# Fitting a nanobody to the surface of PTH_1707

The surface this nanobody covers on its target, the UPF0102 protein PTH_1707 from Pelotomaculum thermopropionicum, centers on a helix. Positively charged arginines cluster toward one end, a leucine and a tryptophan offer nonpolar surface farther along, and a neighboring loop and strand present exposed backbone.

Target sequence: MADARKLLGRMGEEAAARYLEKKGCRILSRNHCCRLGELDLVVSDGDVLVFVEVRARTGEEYGLAQESITGRKKSRLRLLAWQYLKEKGKTGSMCRFDVIAVLFDREGRVKRLEHFENAF

Starting nanobody: EVQLVESGGGVVQPGGSLRLSCAASGFTIKRYDMYWYRQAAGIERELIASISTDGSKYYVDSVKGRFTISRDNSENTMYLQMNSLRAEDTGLYYCATLLLEGRRLIDVWGQGTLVTVSS

Modelled complex:
Amino acid sequence: MADARKLLGRMGEEAAARYLEKKGCRILSRNHCCRLGELDLVVSDGDVLVFVEVRARTGEEYGLAQESITGRKKSRLRLLAWQYLKEKGKTGSMCRFDVIAVLFDREGRVKRLEHFENAF
Amino acid sequence: EVQLVESGGGVVQPGGSLRLSCAASGFTIKRYDMYWYRQAAGIERELIASISTDGSKYYVDSVKGRFTISRDNSENTMYLQMNSLRAEDTGLYYCATLLLEGRRLIDVWGQGTLVTVSS
């Protein structure tokens, strides 16, 4: 159970990373962790630092494009992004927050991927 | 000029209560997530509570059930109601926010207000 859930998360992050690379983004960090939590992906899109939350699911998941992140989670992600900027000496950089939702079939293939730019 | 000013700190006995205020000027708190941090002597500041723009609240386990964050958008002021205070709650309490100006994050901090819990 726990292994399957972690595998799904890893598959989602890999799918999102490949998608972003195909769009010309450079992956700067995966699963950046600190005391406050974890940033799934940090990428550069030109001069803009993009903090990407990845959401992975299986099956016929209703509302993939409609699902929202709670205000508490958004607040936490903004704090994590700020910490990342300080640690990397990049305070003052332009940034945005994106969501990528990935739906997998039973065989682990990407069935649908939606990218929400400036999600919050 | 963007500013946060805390007030309401003081000395209180264990089990007592205090209400902290964080008055904001130069921006509208309605539009931003707001945070309370605490700093005990010799320790880094720690996030203890937050309230997001949609009203969602977060508390660390050590204060959950005892502290209540709130805000009054008409007064442009955030509050922290602290009940059942303990000696380990002693510290300097800061309010803070992250502003987004020109797609850049900028942190804003108050000066801090001291809370001392002692017999």
């Amino acid at each position: 159970m726990a292994d399957a859930r972690k595998l799904l998360g890893r598959m989602g992050e890999e799918a999102a990373a490949r998608y972003l690379e195909k769009k010309g983004c450079r992956i700067l960090s995966r699963n950046h962790c600190c005391r406050l939590g974890e940033l799934d992906l940090v990428v550069s899109d030109g001069d803009v630092l993009v903090f990407v939350e990845v959401r992975a699911r299986t099956g016929e998941e209703y509302g993939l494009a409609q699902e929202s992140i709670t205000g508490r989670k958004k607040s936490r992600l903004r704090l994590l992004a700020w910490q990342y900027l300080k640690e990397k000496g990049k305070t003052g950089s332009m940034c945005r927050f994106d969501v990528i939702a990935v739906l997998f079939d039973r065989e682990g293939r990407v069935k649908r991927l939606e990218h929400f730019e400036n999600a919050f | 000029e963007v500013q946060l000013v805390e007030s309401g700190g003081g000395v209180v006995q264990p089990g007592g209560s205090l209400r902290l205020s964080c008055a904001a000027s130069g921006f509208t708190i309605k539009r931003y997530d707001m945070y309370w941090y605490r700093q005990a002597a010799g320790i880094e500041r720690e996030l203890i509570a937050s309230i997001s723009t949609d009203g969602s609240k977060y508390y660390v386990d050590s204060v959950k059930g005892r502290f209540t964050i709130s805000r009054d958008n008409s007064e442009n002021t955030m509050y922290l109601q602290m009940n059942s205070l303990r000696a380990e709650d002693t510290g300097l309490y800061y309010c803070a926010t992250l502003l987004l100006e020109g797609r850049r994050l900028i942190d804003v901090w108050g000066q801090g207000t001291l809370v001392t819990v002692s017999s």

All structures and outcomes here are computed predictions about the interface, not measurements. Each round makes replacements in the baseline, the best design so far. Numbering is sequential along each chain rather than following an antibody scheme, and CDR1 to CDR3 are the nanobody's binding loops.

## Round 1: p.Ser52Thr and p.Tyr58Glu

In the binder's CDR2, Ser52 rests against target Gly71, and Tyr58 against target Arg76. What happens when the first gains a methyl group and the second becomes an acid?

The result is a predicted gain, and both replacements enter the baseline. Thr52 stays against Gly71, while Glu58 touches target Arg72 and forms a salt bridge with Arg76. Binder Asp107 gains a hydrogen bond to target Trp82, and binder Asp54 loses its bond to the Gly71 backbone. Charge pairing is a plausible reason, though neither replacement is tested alone.

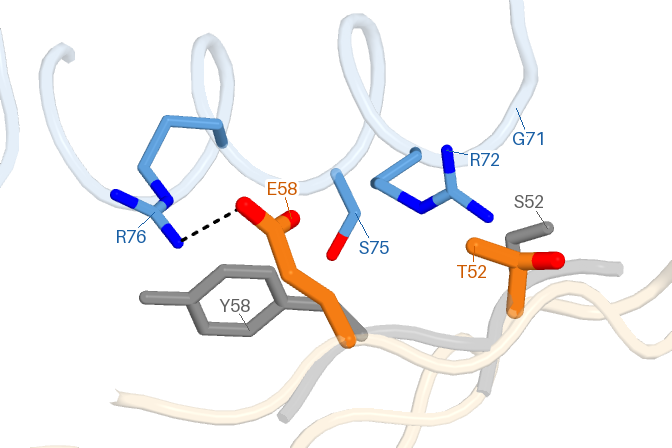
Binder p.Ser52Thr and p.Tyr58Glu, with old side chains gray, new ones orange, and target Gly71, Arg72, Ser75 and Arg76 blue. Each close-up shows one of several predicted models, with close polar atoms joined by dashes; only those that persist from model to model count as bonds in the text.

## Round 2: p.Leu98Tyr and p.Leu105Ile

In CDR3, Leu98 nestles among target Arg78, Leu79 and Trp82, while Leu105 meets target Trp82, Leu85 and Cys95. Can an aromatic ring and a differently branched chain take their places?

The modelled interaction gets much weaker, and no reliable binding arrangement emerges. Either new shape may fit poorly around Trp82.

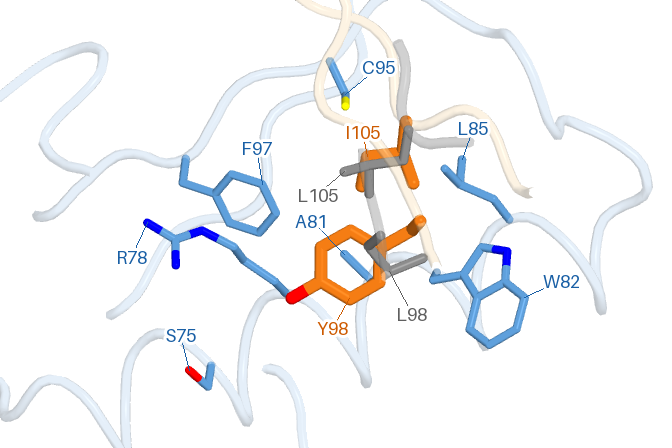
Binder p.Leu98Tyr and p.Leu105Ile, with target residues including Arg78, Trp82, Leu85 and Cys95.

## Round 3: p.Tyr35Glu

Tyr35 in CDR1 hydrogen-bonds to target Ser75 and lies against target Leu79. Does glutamate suit this position?

It is strongly disfavored by the calculation, which cannot place the binder with confidence. Glutamate can accept hydrogen bonds, but its charged tip is probably a poor substitute for a ring beside leucine.

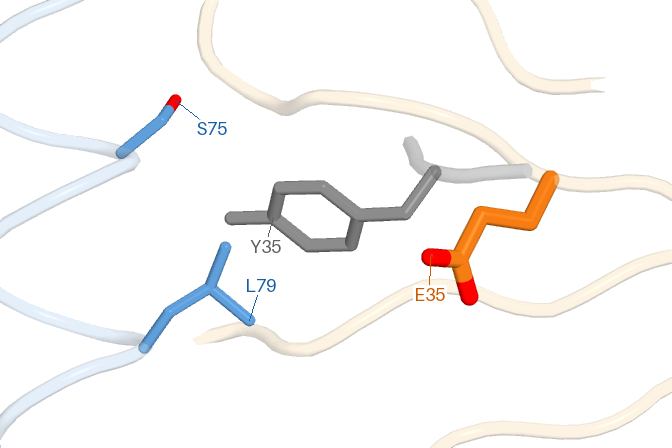
Binder p.Tyr35Glu beside target Ser75 and Leu79.

## Round 4: p.Glu58Met and p.Arg104Leu

Binder Glu58 touches target Arg72 and pairs with Arg76. Arg104 in CDR3 contacts target Gly92 and Met94, hydrogen-bonding to the glycine's backbone. What if both become nonpolar?

A large predicted loss follows, with the binder's position uncertain. Neither new side chain can reproduce those polar interactions, and either omission could be responsible.

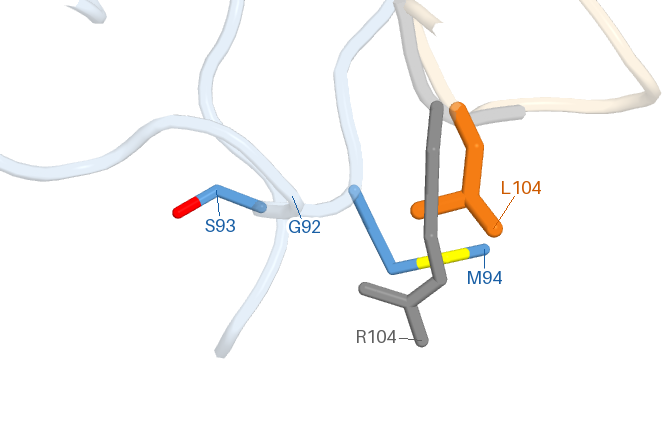
Binder p.Arg104Leu near target Gly92, Ser93 and Met94.

## Round 5: p.Thr52Ser and p.Glu58Asp

Binder Thr52 touches target Gly71, and binder Glu58 engages target Arg72 and Arg76. Does trimming a carbon from each matter?

The modelled interaction is essentially unchanged, so the baseline stays. Ser52 and Asp58 keep those contacts, salt bridge included, while the hydrogen bonds of binder Asp54 and Asp107 revert to their starting pattern. This suggests that the acid at 58 matters more than its length or the methyl at 52.

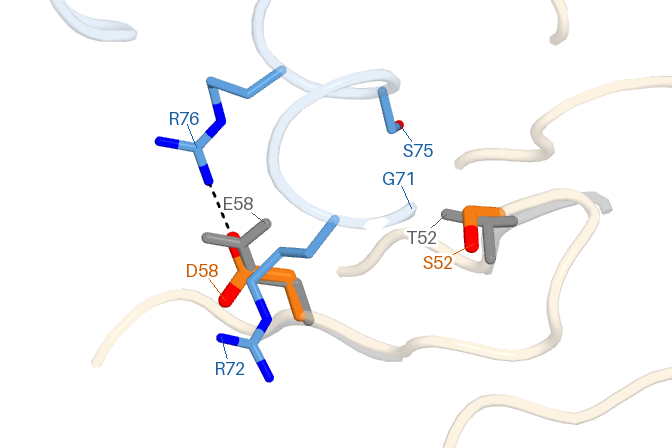
Binder p.Thr52Ser and p.Glu58Asp with target Gly71, Arg72, Ser75 and Arg76.

## Round 6: p.Asp33Asn and p.Ser50Thr

Asp33 in CDR1 touches target Ser75 and forms a salt bridge with target Arg78, while Ser50 in CDR2 just grazes Ser75. How do a neutral amide and an extra methyl fare?

Together they are predicted to destabilize the complex greatly, leaving no dependable model of the contacts. Lost charge pairing is one possible cause, and crowding by Thr50 is another.

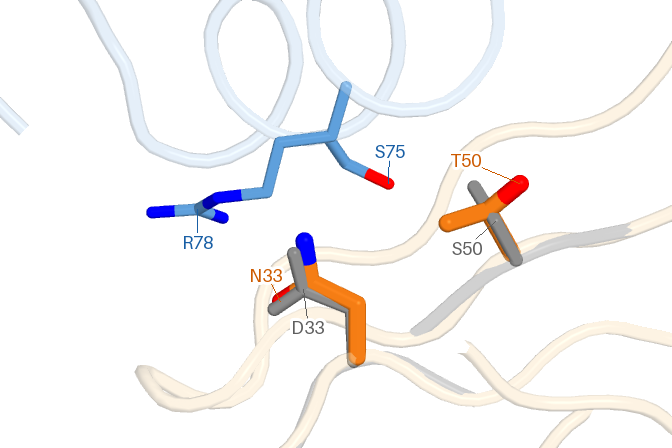
Binder p.Asp33Asn and p.Ser50Thr, laid onto the earlier design's pose, with target Ser75 and Arg78.

## Round 7: p.Leu99Met and p.Asp107Met

In CDR3, Leu99 has no consistent target contact, whereas Asp107 lies against target Trp82 and hydrogen-bonds to it. What does methionine at both sites do?

The modelled interaction gets stronger, and both are carried forward. Met99 still lacks a steady partner, and Met107 rests on Trp82 without the hydrogen bond. Also gone are binder Asp33's salt bridge to target Arg78, binder Tyr35's bond to target Ser75, and binder Thr52's contact with target Gly71. A flexible nonpolar chain on the tryptophan ring may outweigh these losses, although Met99 could contribute indirectly.

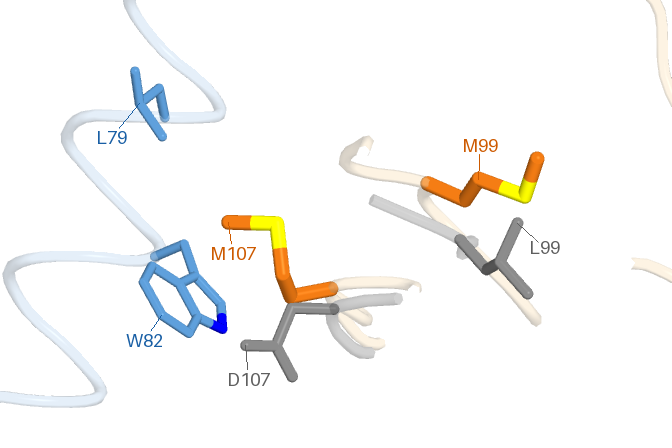
Binder p.Leu99Met and p.Asp107Met with target Leu79 and Trp82.

## Round 8: p.Lys57Thr

Lys57 in CDR2 makes no lasting contact with the target. Does removing its positive charge affect the approach to an arginine-rich helix?

The calculation finds little difference, and the baseline keeps lysine. Thr57 only brushes target Arg72, so this position seems peripheral.

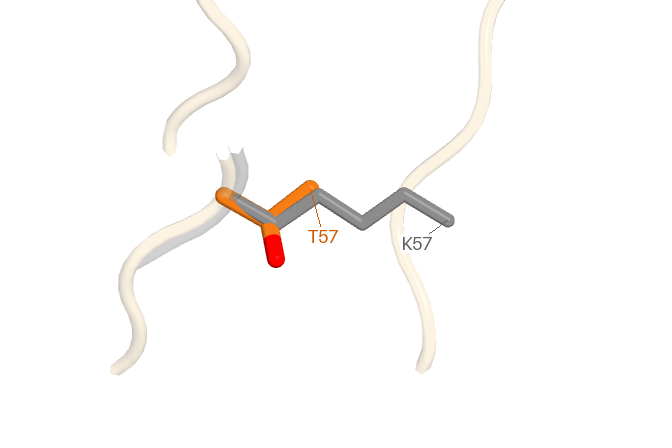
Binder p.Lys57Thr, with the old binder laid onto the new pose and no target residue near enough to draw.

## Round 9: p.Arg104Asp and p.Met107Glu

Binder Arg104 bonds to the backbone of target Gly92 and touches Met94, while binder Met107 lies on target Trp82. How do acids perform here?

They bring a large predicted loss, without a trustworthy pose. Aspartate lacks arginine's reach and hydrogen-bond donors, and glutamate puts charge beside an aromatic ring, so both could contribute.

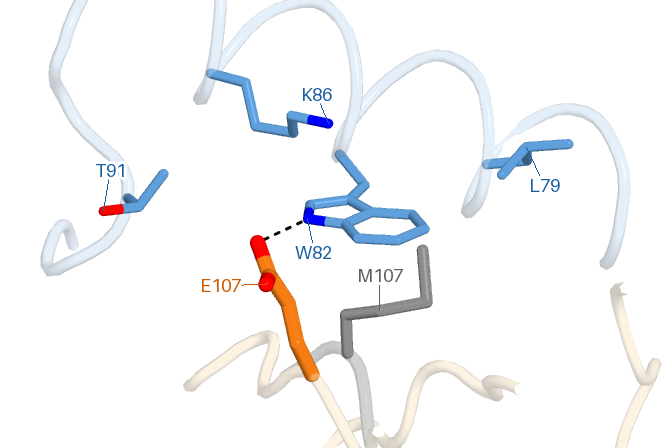
Binder p.Met107Glu with target Leu79, Trp82, Lys86 and Thr91.

## Round 10: p.Leu100Trp

Leu100 in CDR3 makes only glancing contact with target Cys95. Is there room for a much larger side chain?

Tryptophan is favored by the calculation and joins the baseline. Trp100 settles against target Cys95 and Phe97, while binder Leu105 gives up contact with target Ala81 and Leu85. The broad ring likely covers nonpolar strand surface that leucine scarcely reaches.

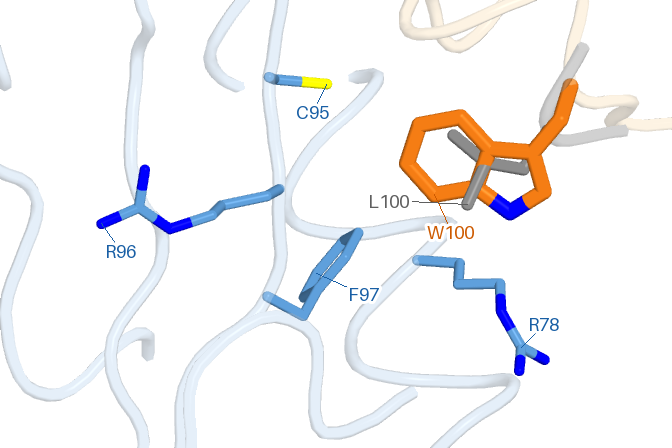
Binder p.Leu100Trp among target Arg78, Cys95, Arg96 and Phe97.

## Round 11: p.Glu58Lys and p.Leu105Gly

Binder Glu58 now forms salt bridges with target Arg72 and Arg76, and binder Leu105 leans on target Phe97. What follows from reversing the charge and removing the leucine side chain?

The modelled interaction becomes far weaker. Lys58 sits near the like-charged Arg76, Gly105 merely skims target Trp82 and Gly92, and binder Trp100 picks up target Arg78. Repulsion and lost packing are both plausible causes.

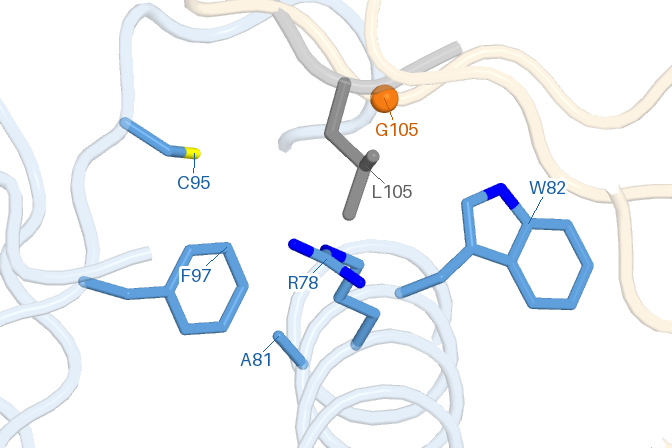
Binder p.Leu105Gly with target Arg78, Ala81, Trp82, Cys95 and Phe97.

## Round 12: p.Leu105Gly

What if binder Leu105, which touches target Phe97, becomes glycine while binder Glu58 stays in place?

This alone produces a large predicted loss. Gly105 again hardly reaches the target, and new contacts from binder Trp100 to target Arg78 and Ala81, and from binder Arg103 to target Cys95, do not compensate. Glycine probably leaves a gap and loosens the loop. The previous round therefore says little about Lys58 itself.

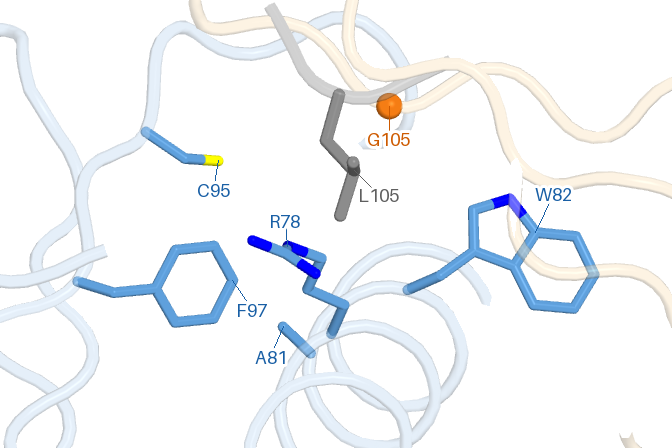
Binder p.Leu105Gly amid target Arg78, Ala81, Trp82, Cys95 and Phe97.

## Round 13: p.Ile106Pro

Ile106 in CDR3 only grazes target Trp82. How does proline do in so lightly engaged a position?

It is predicted to destabilize the complex. Pro106 has no steady target contact, and binder Arg104 stops packing against target Gly92, although binder Trp100 and Leu105 gain target Arg78 and Ala81, respectively. Proline's constrained backbone may shift its neighbors in the loop.

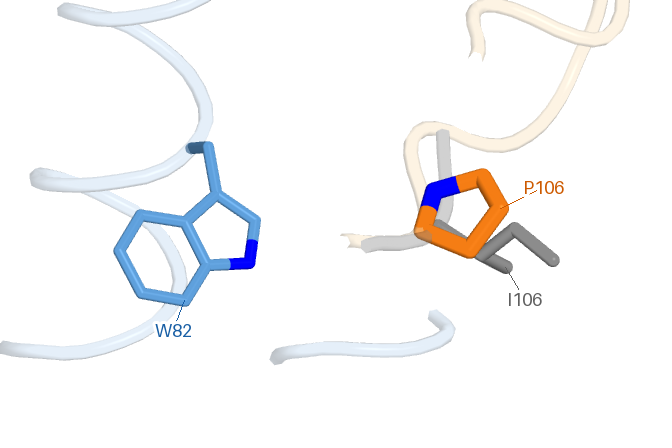
Binder p.Ile106Pro near target Trp82.

## Round 14: p.Glu58Phe and p.Met107Glu

Binder Glu58 pairs with target Arg72 and Arg76, and binder Met107 covers target Trp82. What if the acidic and nonpolar sites trade character?

The exchange is disfavored by the calculation. Phe58 scarcely meets Arg76, while Glu107 touches Trp82 and hydrogen-bonds to it. Binder Asp33 gains packing against target Ser75, binder Tyr35 bonds to that serine, and binder Thr52 returns to target Gly71. The missing salt bridges may outweigh these additions, but Glu107 could carry its own cost.

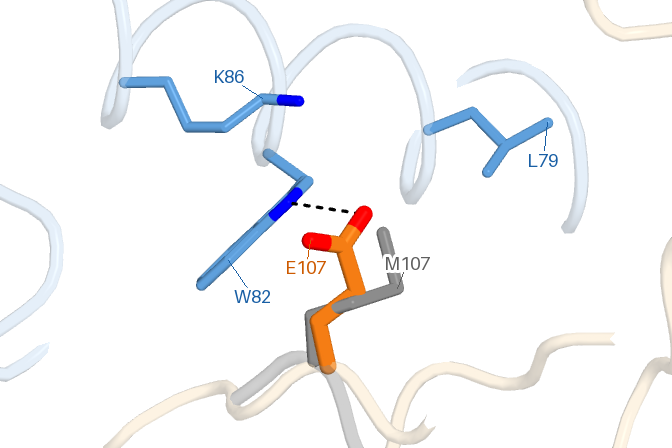
Binder p.Met107Glu beside target Leu79, Trp82 and Lys86.

## Round 15: p.Leu98Glu and p.Arg104Asn

Binder Leu98 contacts target Arg78, Leu79 and Trp82, and binder Arg104 holds target Gly92 and Met94. Can an acid near Arg78 and a shorter hydrogen-bond donor serve instead?

The predicted loss is large, and the binder has no well-defined placement. Burying charge beside Leu79 and Trp82 is probably costly, and asparagine may fall short of the Gly92 backbone.

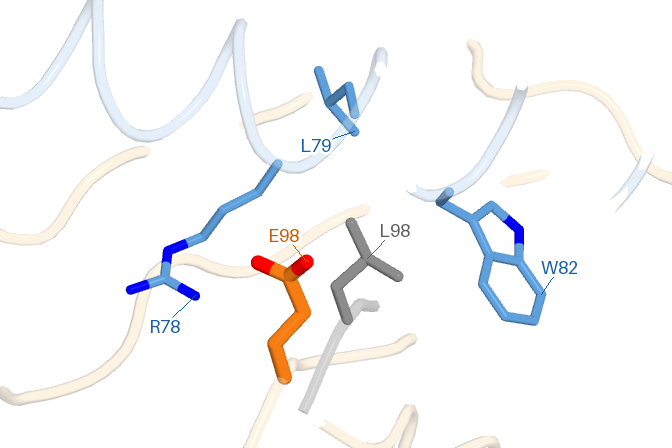
Binder p.Leu98Glu with target Arg78, Leu79 and Trp82.

## Round 16: p.Arg103Lys and p.Ile106Tyr

Arg103 in CDR3 lies along target Met94, and its backbone hydrogen-bonds to that of target Cys95. Binder Ile106 brushes target Trp82. What comes of another positive residue at 103 and a ring at 106?

The modelled interaction gets weaker. Lys103 preserves the arginine's contacts, and Tyr106 finds no steady partner. These small differences do not explain the loss.

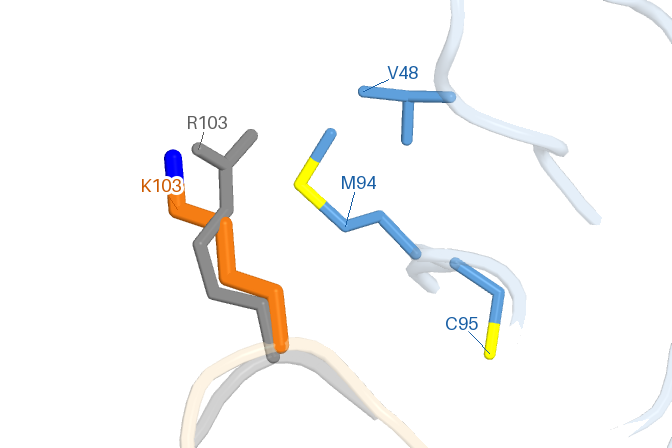
Binder p.Arg103Lys near target Val48, Met94 and Cys95.

## Round 17: p.Arg103Gly and p.Met107Glu

Binder Arg103 touches target Met94 but bonds to target Cys95 through its backbone. Can glycine stand in, while binder Met107, on target Trp82, becomes glutamate?

The pair is heavily disfavored by the calculation. Gly103 keeps the backbone bond but loses Met94, and Glu107 touches and bonds to Trp82. Binder Asp33 and Tyr35 gain contact with target Ser75, as does binder Trp100 with target Arg96. The loss exceeds that in round 14, which shares Glu107, suggesting that a side chain at 103 supplies useful packing or stiffness.

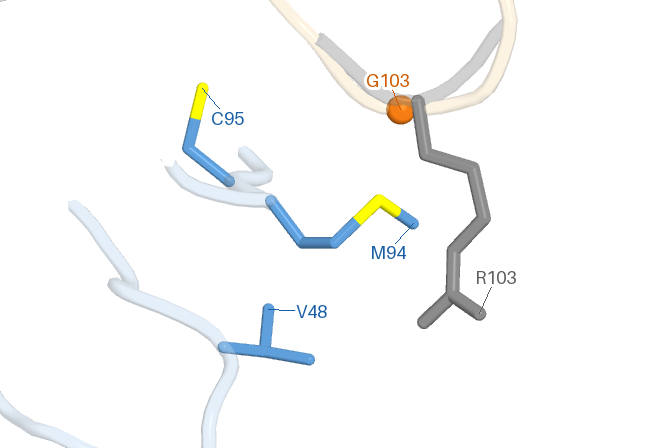
Binder p.Arg103Gly with target Val48, Met94 and Cys95.

## The resulting design

The best design is the baseline from round 10. It carries p.Ser52Thr, p.Tyr58Glu, p.Leu99Met, p.Leu100Trp and p.Asp107Met, a large predicted gain over the start with a confidently modelled interface.

Final nanobody: EVQLVESGGGVVQPGGSLRLSCAASGFTIKRYDMYWYRQAAGIERELIASITTDGSKEYVDSVKGRFTISRDNSENTMYLQMNSLRAEDTGLYYCATLMWEGRRLIMVWGQGTLVTVSS

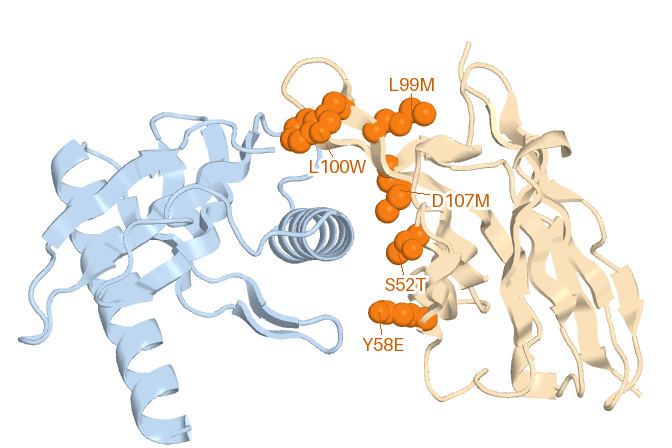
The whole final complex, with the target pale blue, the binder pale orange, and side chains that differ from the start as orange spheres.

## What this target wants from a binder

The predictions favor an acid at binder position 58, facing target Arg72 and Arg76, with glutamate and aspartate appearing comparable. Around target Leu79 and Trp82, they favor the largely nonpolar cover of binder Tyr35, Leu98 and Met107. The binder's unchanged framework also takes part, with Trp109 on target Trp82, Leu47 on target Leu36, and Glu44 paired with target Lys86.

At the strand, single replacements support bulky nonpolar side chains: binder Trp100 against target Cys95 and Phe97, and binder Leu105 against Phe97. Paired replacements argue less directly for keeping binder Arg103 and Arg104, which engage target Met94 and nearby backbone, and binder Asp33, which ends up hydrogen-bonded to target Ser75.

The clearest things to avoid in the binder, by these predictions, are glutamate at 35, glycine at 105 and proline at 106. Combinations that remove the acid at 58, replace Leu98 or put glutamate at 107 are also disfavored, even where new hydrogen bonds appear.